Biochemist: The target is a stress-response A/B barrel domain-containing protein from Aspergillaceae: MQVTHIVLLQFNPDVTPMERQNIANKIKALREECLWPETSKPYIVSIKGGADVSVEGLQNGISHAFVFVFENIEHRDYFVKSDPAHLLLLQGVKSSLAKVQVVDFVDGEVA

The starting design is a 92-residue minibinder: QEEEEEEEEEEEEEEIEEVVEDVRDAIRMLIKYLKKSSGDNRDLIRELRRAIRGDAEEMLRILRSALGRPGPSGYVKNVLRLIIRYLEEAMQ

Folding the sequences together gives this model.
């Protein structure tokens, strides 16, 4: 069952638009940089994301969203717990982020 | 002015130390992976342990040397490239 991994983030005010774009580019590059150990091949199905363009005023400070799709729970667990590309990126950008929210779901599982 | 220069130097040292520790953590994860992998990785693990004990420049030298070896898998080479890039960006 595919897992959808949603990351909502808010940049600190001093993070410039150019730096925000650079960080966004690095997040999207994870699609190619996150490799499965046994195959040496990318394992993330897709990454989509960008700046908030909502119009209802309900973003609560969130400035950007990124949506990851994993083929299964095992791939999602590896990404979160062990993937060096993800962990190094997180370490490098953590000081630029004021807020991070994460929600994961499997489509159709609501109970 | 002298106080500003001292404060700036302290911030740079702290940033470099954080990056070096991040690199050490990533190298430890790679060593753990290599110990579980099939094949003889003893020489590579020994080099990586030396890198953990080194400063940023020695780490970079050892990691670049390890990347150039003919044995490591695509996954291992990818991890080495990621660590090298992370360290290089901090040293600019």
């Amino acid at each position: 069952m595919q897992v959808t991994h949603i990351v909502l983030l808010q940049f600190n005010p001093d993070v410039t638009p150019m730096e925000r774009q650079n960080i966004a580019n690095k997040i999207k590059a994870l699609r190619e940089e996150c490799l499965w150990p046994e195959t040496s091949k990318p394992y993330i199905v897709s990454i989509k994301g960008g700046a908030d363009v909502s119009v209802e005023g309900l973003q609560n400070g969130i400035s950007h969203a990124f949506v990851f799709v994993f083929e299964n729970i095992e791939h999602r667990d590896y990404f979160v717990k062990s993937d060096p590309a993800h962990l190094l990126l997180l370490q490098g950008v953590k000081s630029s982020l004021a807020k991070v929210q994460v929600v994961d779901f499997v489509d159709g599982e609501v109970a | 002015q002298e106080e500003e220069e001292e404060e700036e130097e302290e911030e740079e040292e702290e940033e470099i130390e954080e990056v070096v520790e991040d690199v050490r953590d990533a190298i430890r994860m790679l060593i753990k992976y290599l110990k579980k992998s099939s094949g003889d990785n003893r020489d590579l693990i020994r080099e990586l342990r030396r890198a953990i004990r080194g400063d940023a420049e020695e780490m970079l030298r050892i990691l670049r040397s390890a990347l150039g070896r003919p044995g490591p898998s695509g996954y291992v080479k990818n991890v080495l490239r990621l660590i090298i890039r992370y360290l290089e960006e901090a040293m600019q």

Where do they meet?

Structural biologist: The structures are computed, so every binding effect is a prediction rather than a measurement. The site includes the target's helical stretch from Tyr78 to Ser95, its Lys26 and Glu33, and a loop from Leu35 to Ser40. Binder helix 1 contributes Asp22, Ala26, Met29 and Tyr33. On helix 4, Tyr75 and Asn78 meet the loop, Val79, Leu82 and Tyr86 lie against the helical surface, and Arg85 and Glu89 form salt bridges with target Glu33 and Lys26, respectively.

Biochemist: Is Asp22Val with Ala26Ile and Asn78His a help, a hindrance, or neither?

Structural biologist: Neither, by prediction, so the starting design remains the running best. Ala26 touches only target Leu88, while isoleucine also reaches Pro84 and Leu87. Val22 stays against target Gln91, and His78 keeps asparagine's hydrogen bond to the target's Glu33 backbone. Losses elsewhere, including binder Met29's contact with target Leu87, may offset the added packing.

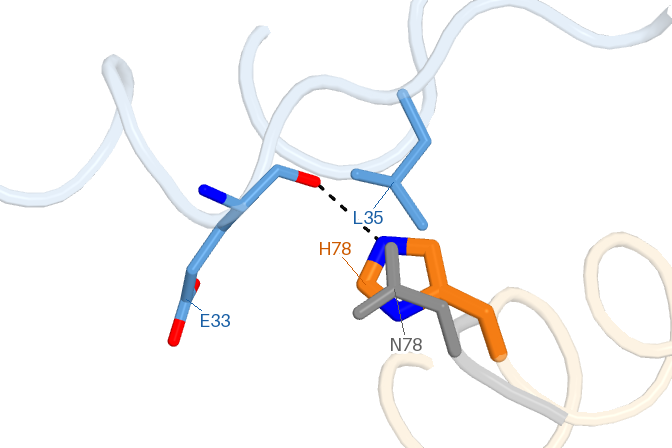
Asn78His beside target Glu33 and Leu35, with the old side chain gray, the new one orange and target residues blue. Here and below, any dashes link polar atoms that lie close in one sampled model; the description keeps to bonds found in a majority of the models.

Biochemist: Is the Asp22Met, Tyr75Arg and Tyr86Phe variant an improvement or a regression?

Structural biologist: A large predicted regression. The variant cannot be placed reliably, so its contacts are unknown. In the running best, Tyr75 rests against target Leu35, Pro37 and Ser40 and hydrogen-bonds to target Tyr78. A flexible, charged arginine may replace that ring poorly, but the other mutations could share the blame.

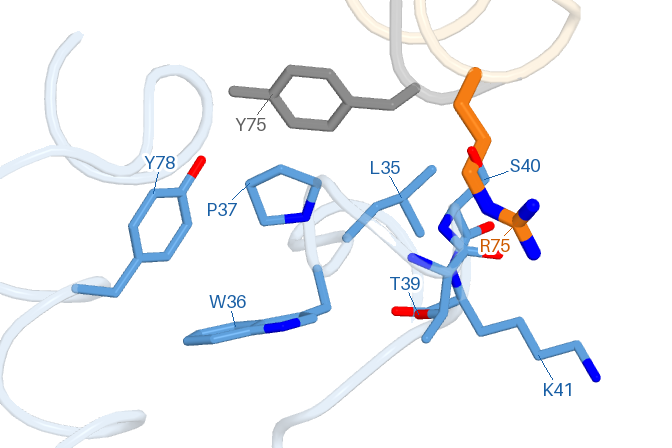
Tyr75Arg laid onto the earlier design's pose, near target Leu35, Pro37, Ser40 and Tyr78.

Biochemist: Characterise the outcome of Glu15Arg, Ala26Ile and Val79Thr.

Structural biologist: Improved predicted binding, and all three carry forward. Ile26 again extends from target Leu88 to Pro84 and Leu87, a nonpolar patch suited to its branched hydrocarbon. Thr79 touches target Pro84 as valine does, and position 15 has no steady contact either way. Binder Tyr33 gains a hydrogen bond to the target's Pro37 backbone. Since Ile26 also appears in a neutral variant, it cannot take sole credit.

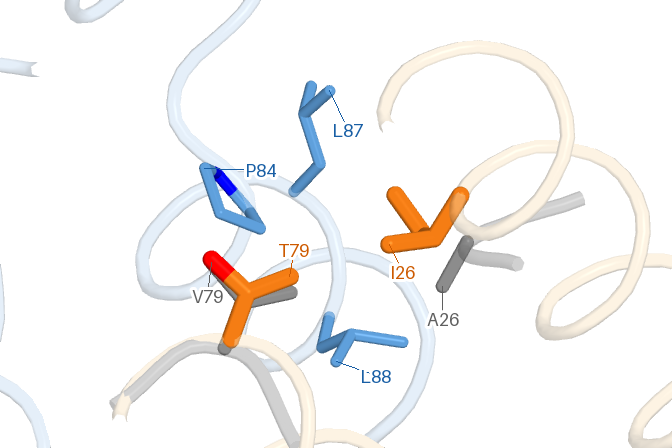
Ala26Ile and Val79Thr with target Pro84, Leu87 and Leu88.

Biochemist: How does Val19Met with Asp22Val compare with the running best?

Structural biologist: It is predicted to outperform it, and becomes the running best. On helix 1, the longer Met19 reaches target Gln91, where valine has no steady contact. Val22 keeps aspartate's contact with Gln91 and adds target Leu87, plausibly a better neighbour for a nonpolar group. Binder Glu18 also gains a hydrogen bond to Gln91, and Tyr86 meets target Leu89. Either mutation could drive the gain.

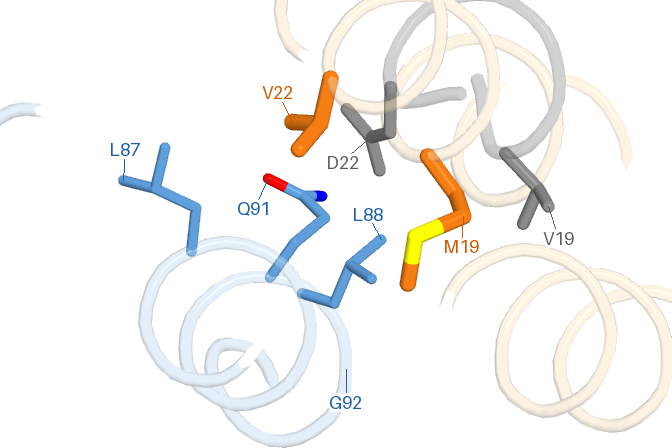
Asp22Val and Val19Met with target Leu87, Leu88, Gln91 and Gly92.

Biochemist: Do Glu13Ala, Asn78His and Tyr86Ala compromise binding?

Structural biologist: No, predicted binding is about level, and the running best stays. Position 13 has no steady contact before or after, and His78 preserves the backbone hydrogen bond. Ala86 gives up target Leu89 but still touches Leu88, suggesting the tyrosine ring is dispensable in this combination.

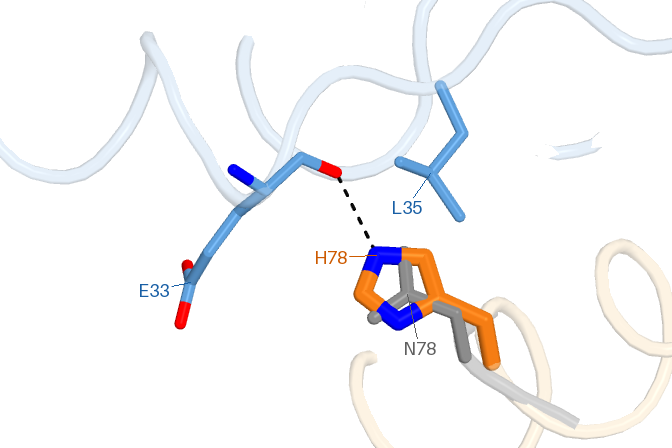
Asn78His with target Glu33 and Leu35.

Biochemist: What is your verdict on Gly74Pro with Asn78His: help, hindrance or neither?

Structural biologist: A predicted hindrance, so both are dropped. Gly74 on helix 4 only grazes the target loop, whereas proline settles against its Ser40, and His78 adds packing against target Glu33. Over on helix 1, however, Glu18 and Met19 lose target Gln91, and Val22 loses target Leu87. Those distant losses may outweigh the local gains.

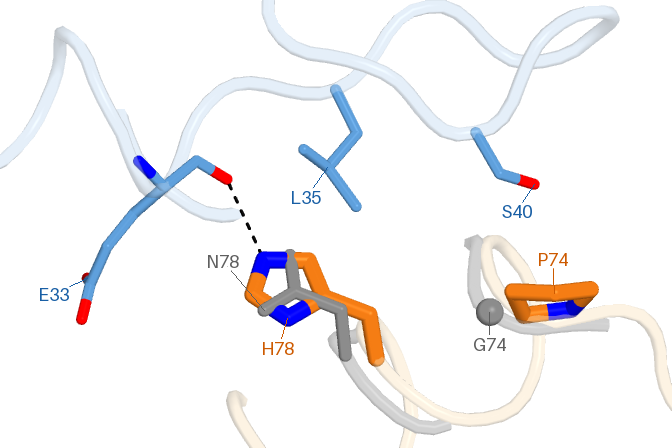
Asn78His and Gly74Pro with target Glu33, Leu35 and Ser40.

Biochemist: Is Tyr33Leu together with Gly74Pro and Asn78His an improvement or a regression?

Structural biologist: Neither; it is modelled on par and is not kept. Leu33 touches target Pro37 but lacks the hydroxyl to bond with its backbone. Pro74 and His78 behave as before, and binder Tyr75 picks up target Trp36. This time helix 1 keeps its hold on target Gln91 and Leu87, so that pair of mutations does not inevitably disrupt it.

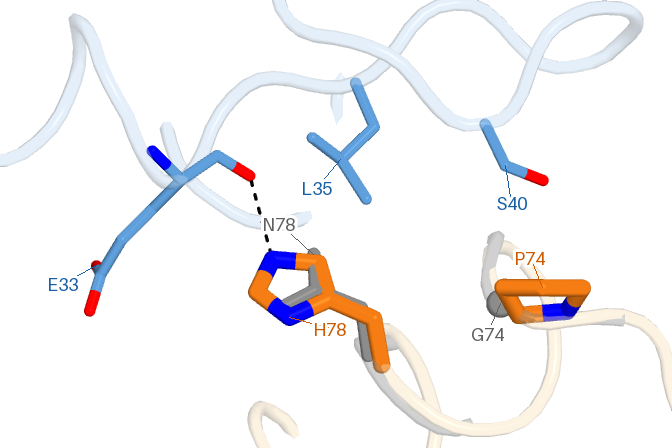
Asn78His and Gly74Pro beside target Glu33, Leu35 and Ser40.

Biochemist: Characterise the outcome of just Tyr33Leu and Asn78His.

Structural biologist: Essentially unchanged predicted binding, so the running best stands. Leu33 loses the hydrogen bond and only brushes target Pro37. Either that interaction matters little, or new packing compensates: His78 against target Glu33, and Tyr75 against target Trp36.

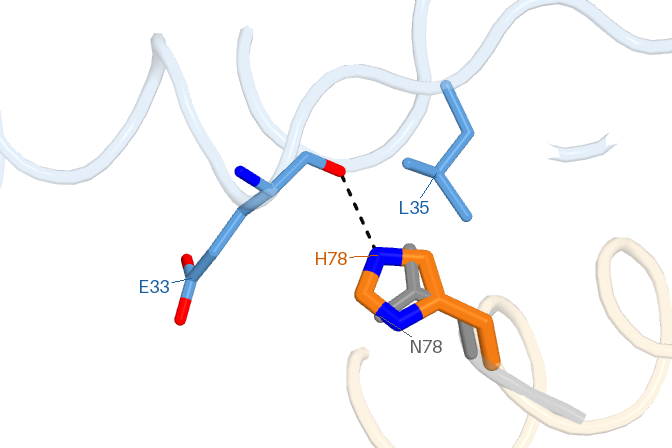
Asn78His near target Glu33 and Leu35.

Biochemist: How does Met29Gln with Asn78His compare in affinity?

Structural biologist: Its predicted affinity closely matches the running best, which stays. Gln29 retains methionine's contact with target Ser82, and its amide adds a hydrogen bond to that residue's backbone. His78 makes its usual contacts, while binder Tyr75 loses packing against target Leu35 and Ser40. An extra hydrogen bond need not bring a net gain.

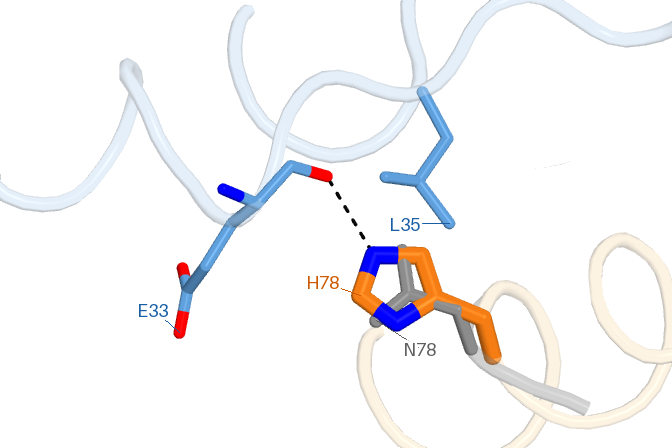
Asn78His alongside target Glu33 and Leu35.

Biochemist: Does Lys32Glu with Asn78His compromise binding?

Structural biologist: No, it is computed to match the running best, without replacing it. Neither lysine nor glutamate at binder position 32 steadily touches the target, which may be why the charge reversal is tolerated. His78 again preserves the backbone bond, although Tyr75 loses target Leu35.

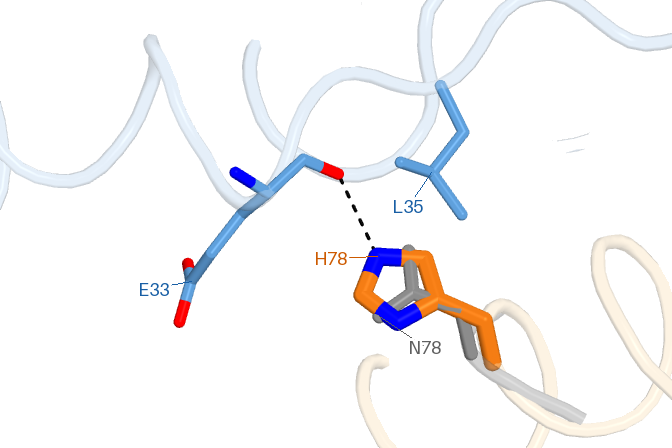
Asn78His and the target's Glu33 and Leu35.

Biochemist: Are Arg15Ile and Ile26Glu a help, a hindrance, or neither?

Structural biologist: A hindrance in the predictions, and neither is kept. Arg15 only skims target Ser95, and Ile15 has no steady partner. Glu26 still touches target Pro84 and Leu88 but loses Leu87. Binder Val22 also loses that leucine, and Glu18 and Met19 part from target Gln91. A carboxylate on a nonpolar patch is the likelier cause, since shedding its water is costly, though it is not tested alone.

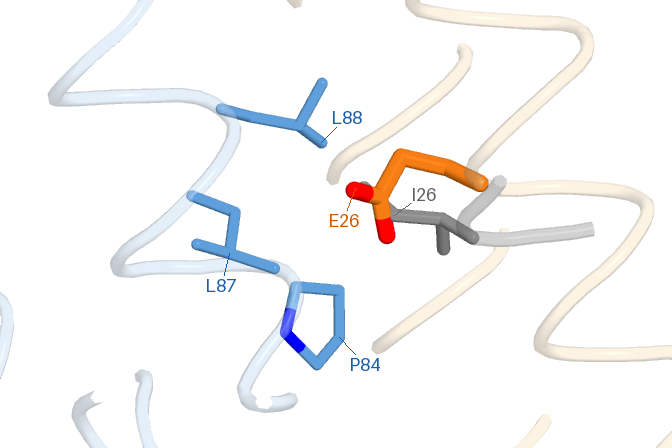
Ile26Glu with target Pro84, Leu87 and Leu88.

Biochemist: Is Gly74Pro with Ile83Met an improvement or a regression?

Structural biologist: Neither; expected binding is on par, and the running best holds. Pro74 again meets target Ser40, while binder position 83 hardly reaches target Leu88 with either side chain. Proline's added contact appears to offer little.

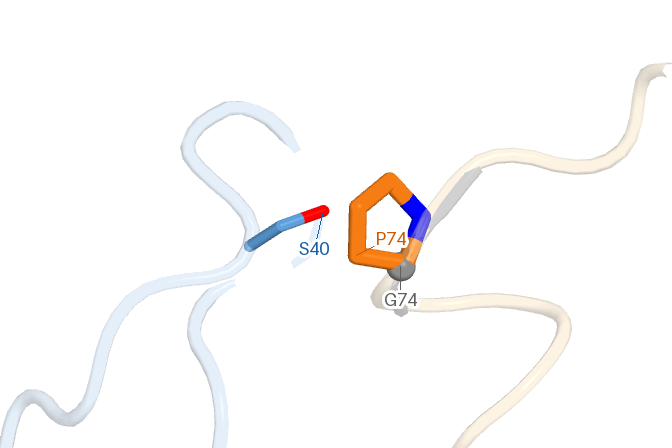
Gly74Pro with target Ser40.

Biochemist: Characterise the outcome of Val22Ala, Asn78Asp and Glu89Asp.

Structural biologist: Severely impaired predicted binding, so these are discarded. The smaller Ala22 loses target Leu87, and binder Glu18 loses its bond to target Gln91. Asp78 still touches target Leu35 but no longer bonds to the Glu33 backbone, probably because it lacks the donor that asparagine and histidine share. Asp89 loses the salt bridge to target Lys26, having the same charge but less reach. Their separate costs are unresolved.

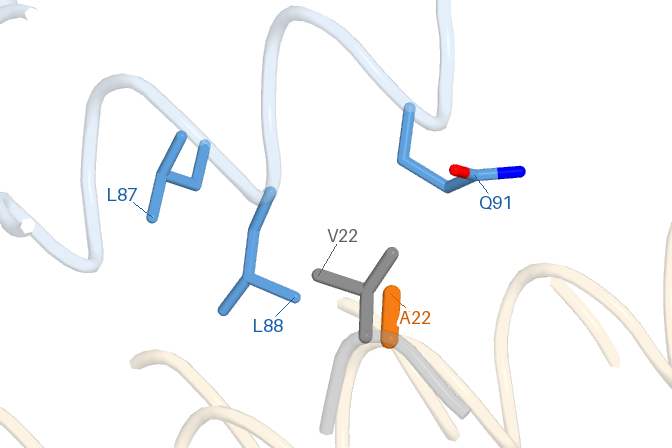
Val22Ala with target Leu87, Leu88 and Gln91.

Biochemist: How does Ile26Val with Tyr75Val compare with the running best?

Structural biologist: It falls far short in predicted affinity. Val26 retains only target Leu88. Val75 keeps target Pro37 and Ser40, including its backbone hydrogen bond to Ser40, but loses Leu35 and the bond to target Tyr78. Binder Glu18 and Val22 lose contacts too. Both new side chains seem too small, though either could dominate the loss.

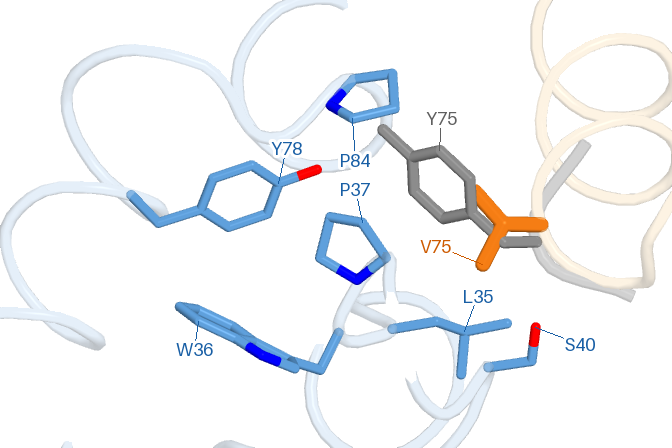
Tyr75Val with target Leu35, Trp36, Pro37, Ser40, Tyr78 and Pro84.

Biochemist: Does Glu17Arg with Asn78His compromise binding?

Structural biologist: No, modelled binding is about the same, and the running best is retained. Binder position 17 has no steady target contact with either charge. His78 keeps the backbone bond and packs against target Glu33 and Leu35, without evident advantage over asparagine.

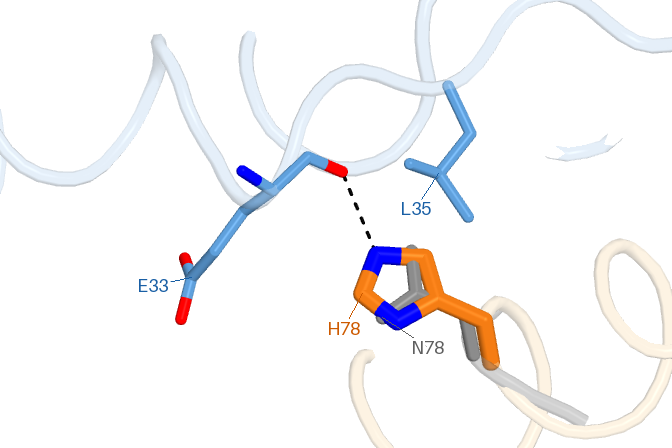
Asn78His next to target Glu33 and Leu35.

Biochemist: What is your verdict on Glu18Asp, Met29Tyr and Thr79Val?

Structural biologist: A major predicted hindrance, so none carries forward. The shorter Asp18 loses the hydrogen bond to target Gln91. Tyr29 keeps target Ser82 and adds target Tyr78, while Val79 touches target Pro84 as threonine does. Binder Tyr75 loses target Leu35, and binder Asn78 loses its backbone bond. The bulky new ring might disturb helix 4's seating, but no mutation is isolated here.

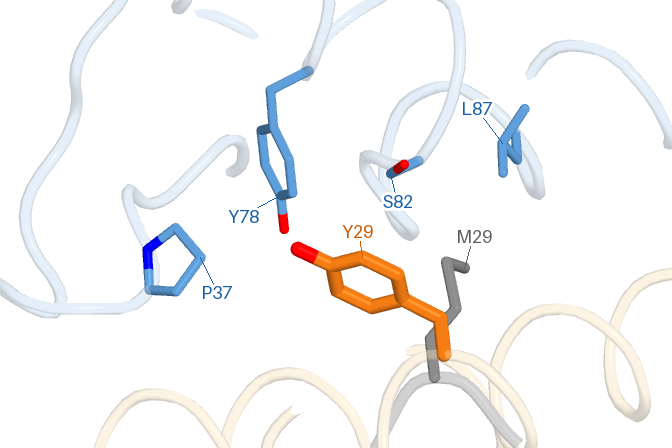
Met29Tyr with target Pro37, Tyr78, Ser82 and Leu87.

Biochemist: Which design is best overall?

Structural biologist: The one carrying Glu15Arg, Val19Met, Asp22Val, Ala26Ile and Val79Thr. It is predicted to bind far better than the start, with a confidently modelled interface. Its sequence is: QEEEEEEEEEEEEERIEEMVEVVRDIIRMLIKYLKKSSGDNRDLIRELRRAIRGDAEEMLRILRSALGRPGPSGYVKNTLRLIIRYLEEAMQ

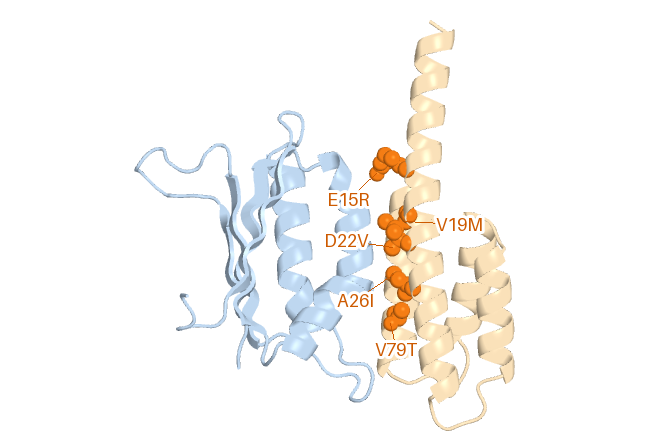
The final complex, with the target pale blue, the binder pale orange and side chains that differ from the start as orange spheres.

Biochemist: What does this target want from a binder?

Structural biologist: On helix 1, the predictions favor nonpolar side chains with enough reach: Ile26 over target Pro84, Leu87 and Leu88, and Val22 and Met19 around target Gln91, which Glu18 hydrogen-bonds. On helix 4, they favor Tyr75 against the target loop and a hydrogen-bond donor, asparagine or histidine, at position 78. The best design also sets Thr79 on target Pro84 and pairs Arg85 and Glu89 with target Glu33 and Lys26.

Binder positions 13, 17, 32, 33, 83 and 86 appear more forgiving. Because the mutations come in groups, the warnings are inferences: avoid a negative charge at binder position 26 or 78, replacing the ring at 75, and shortening the side chains at 18, 22, 26 or 89. Above all, the predictions favor keeping both helices seated, since a new contact can come with losses elsewhere.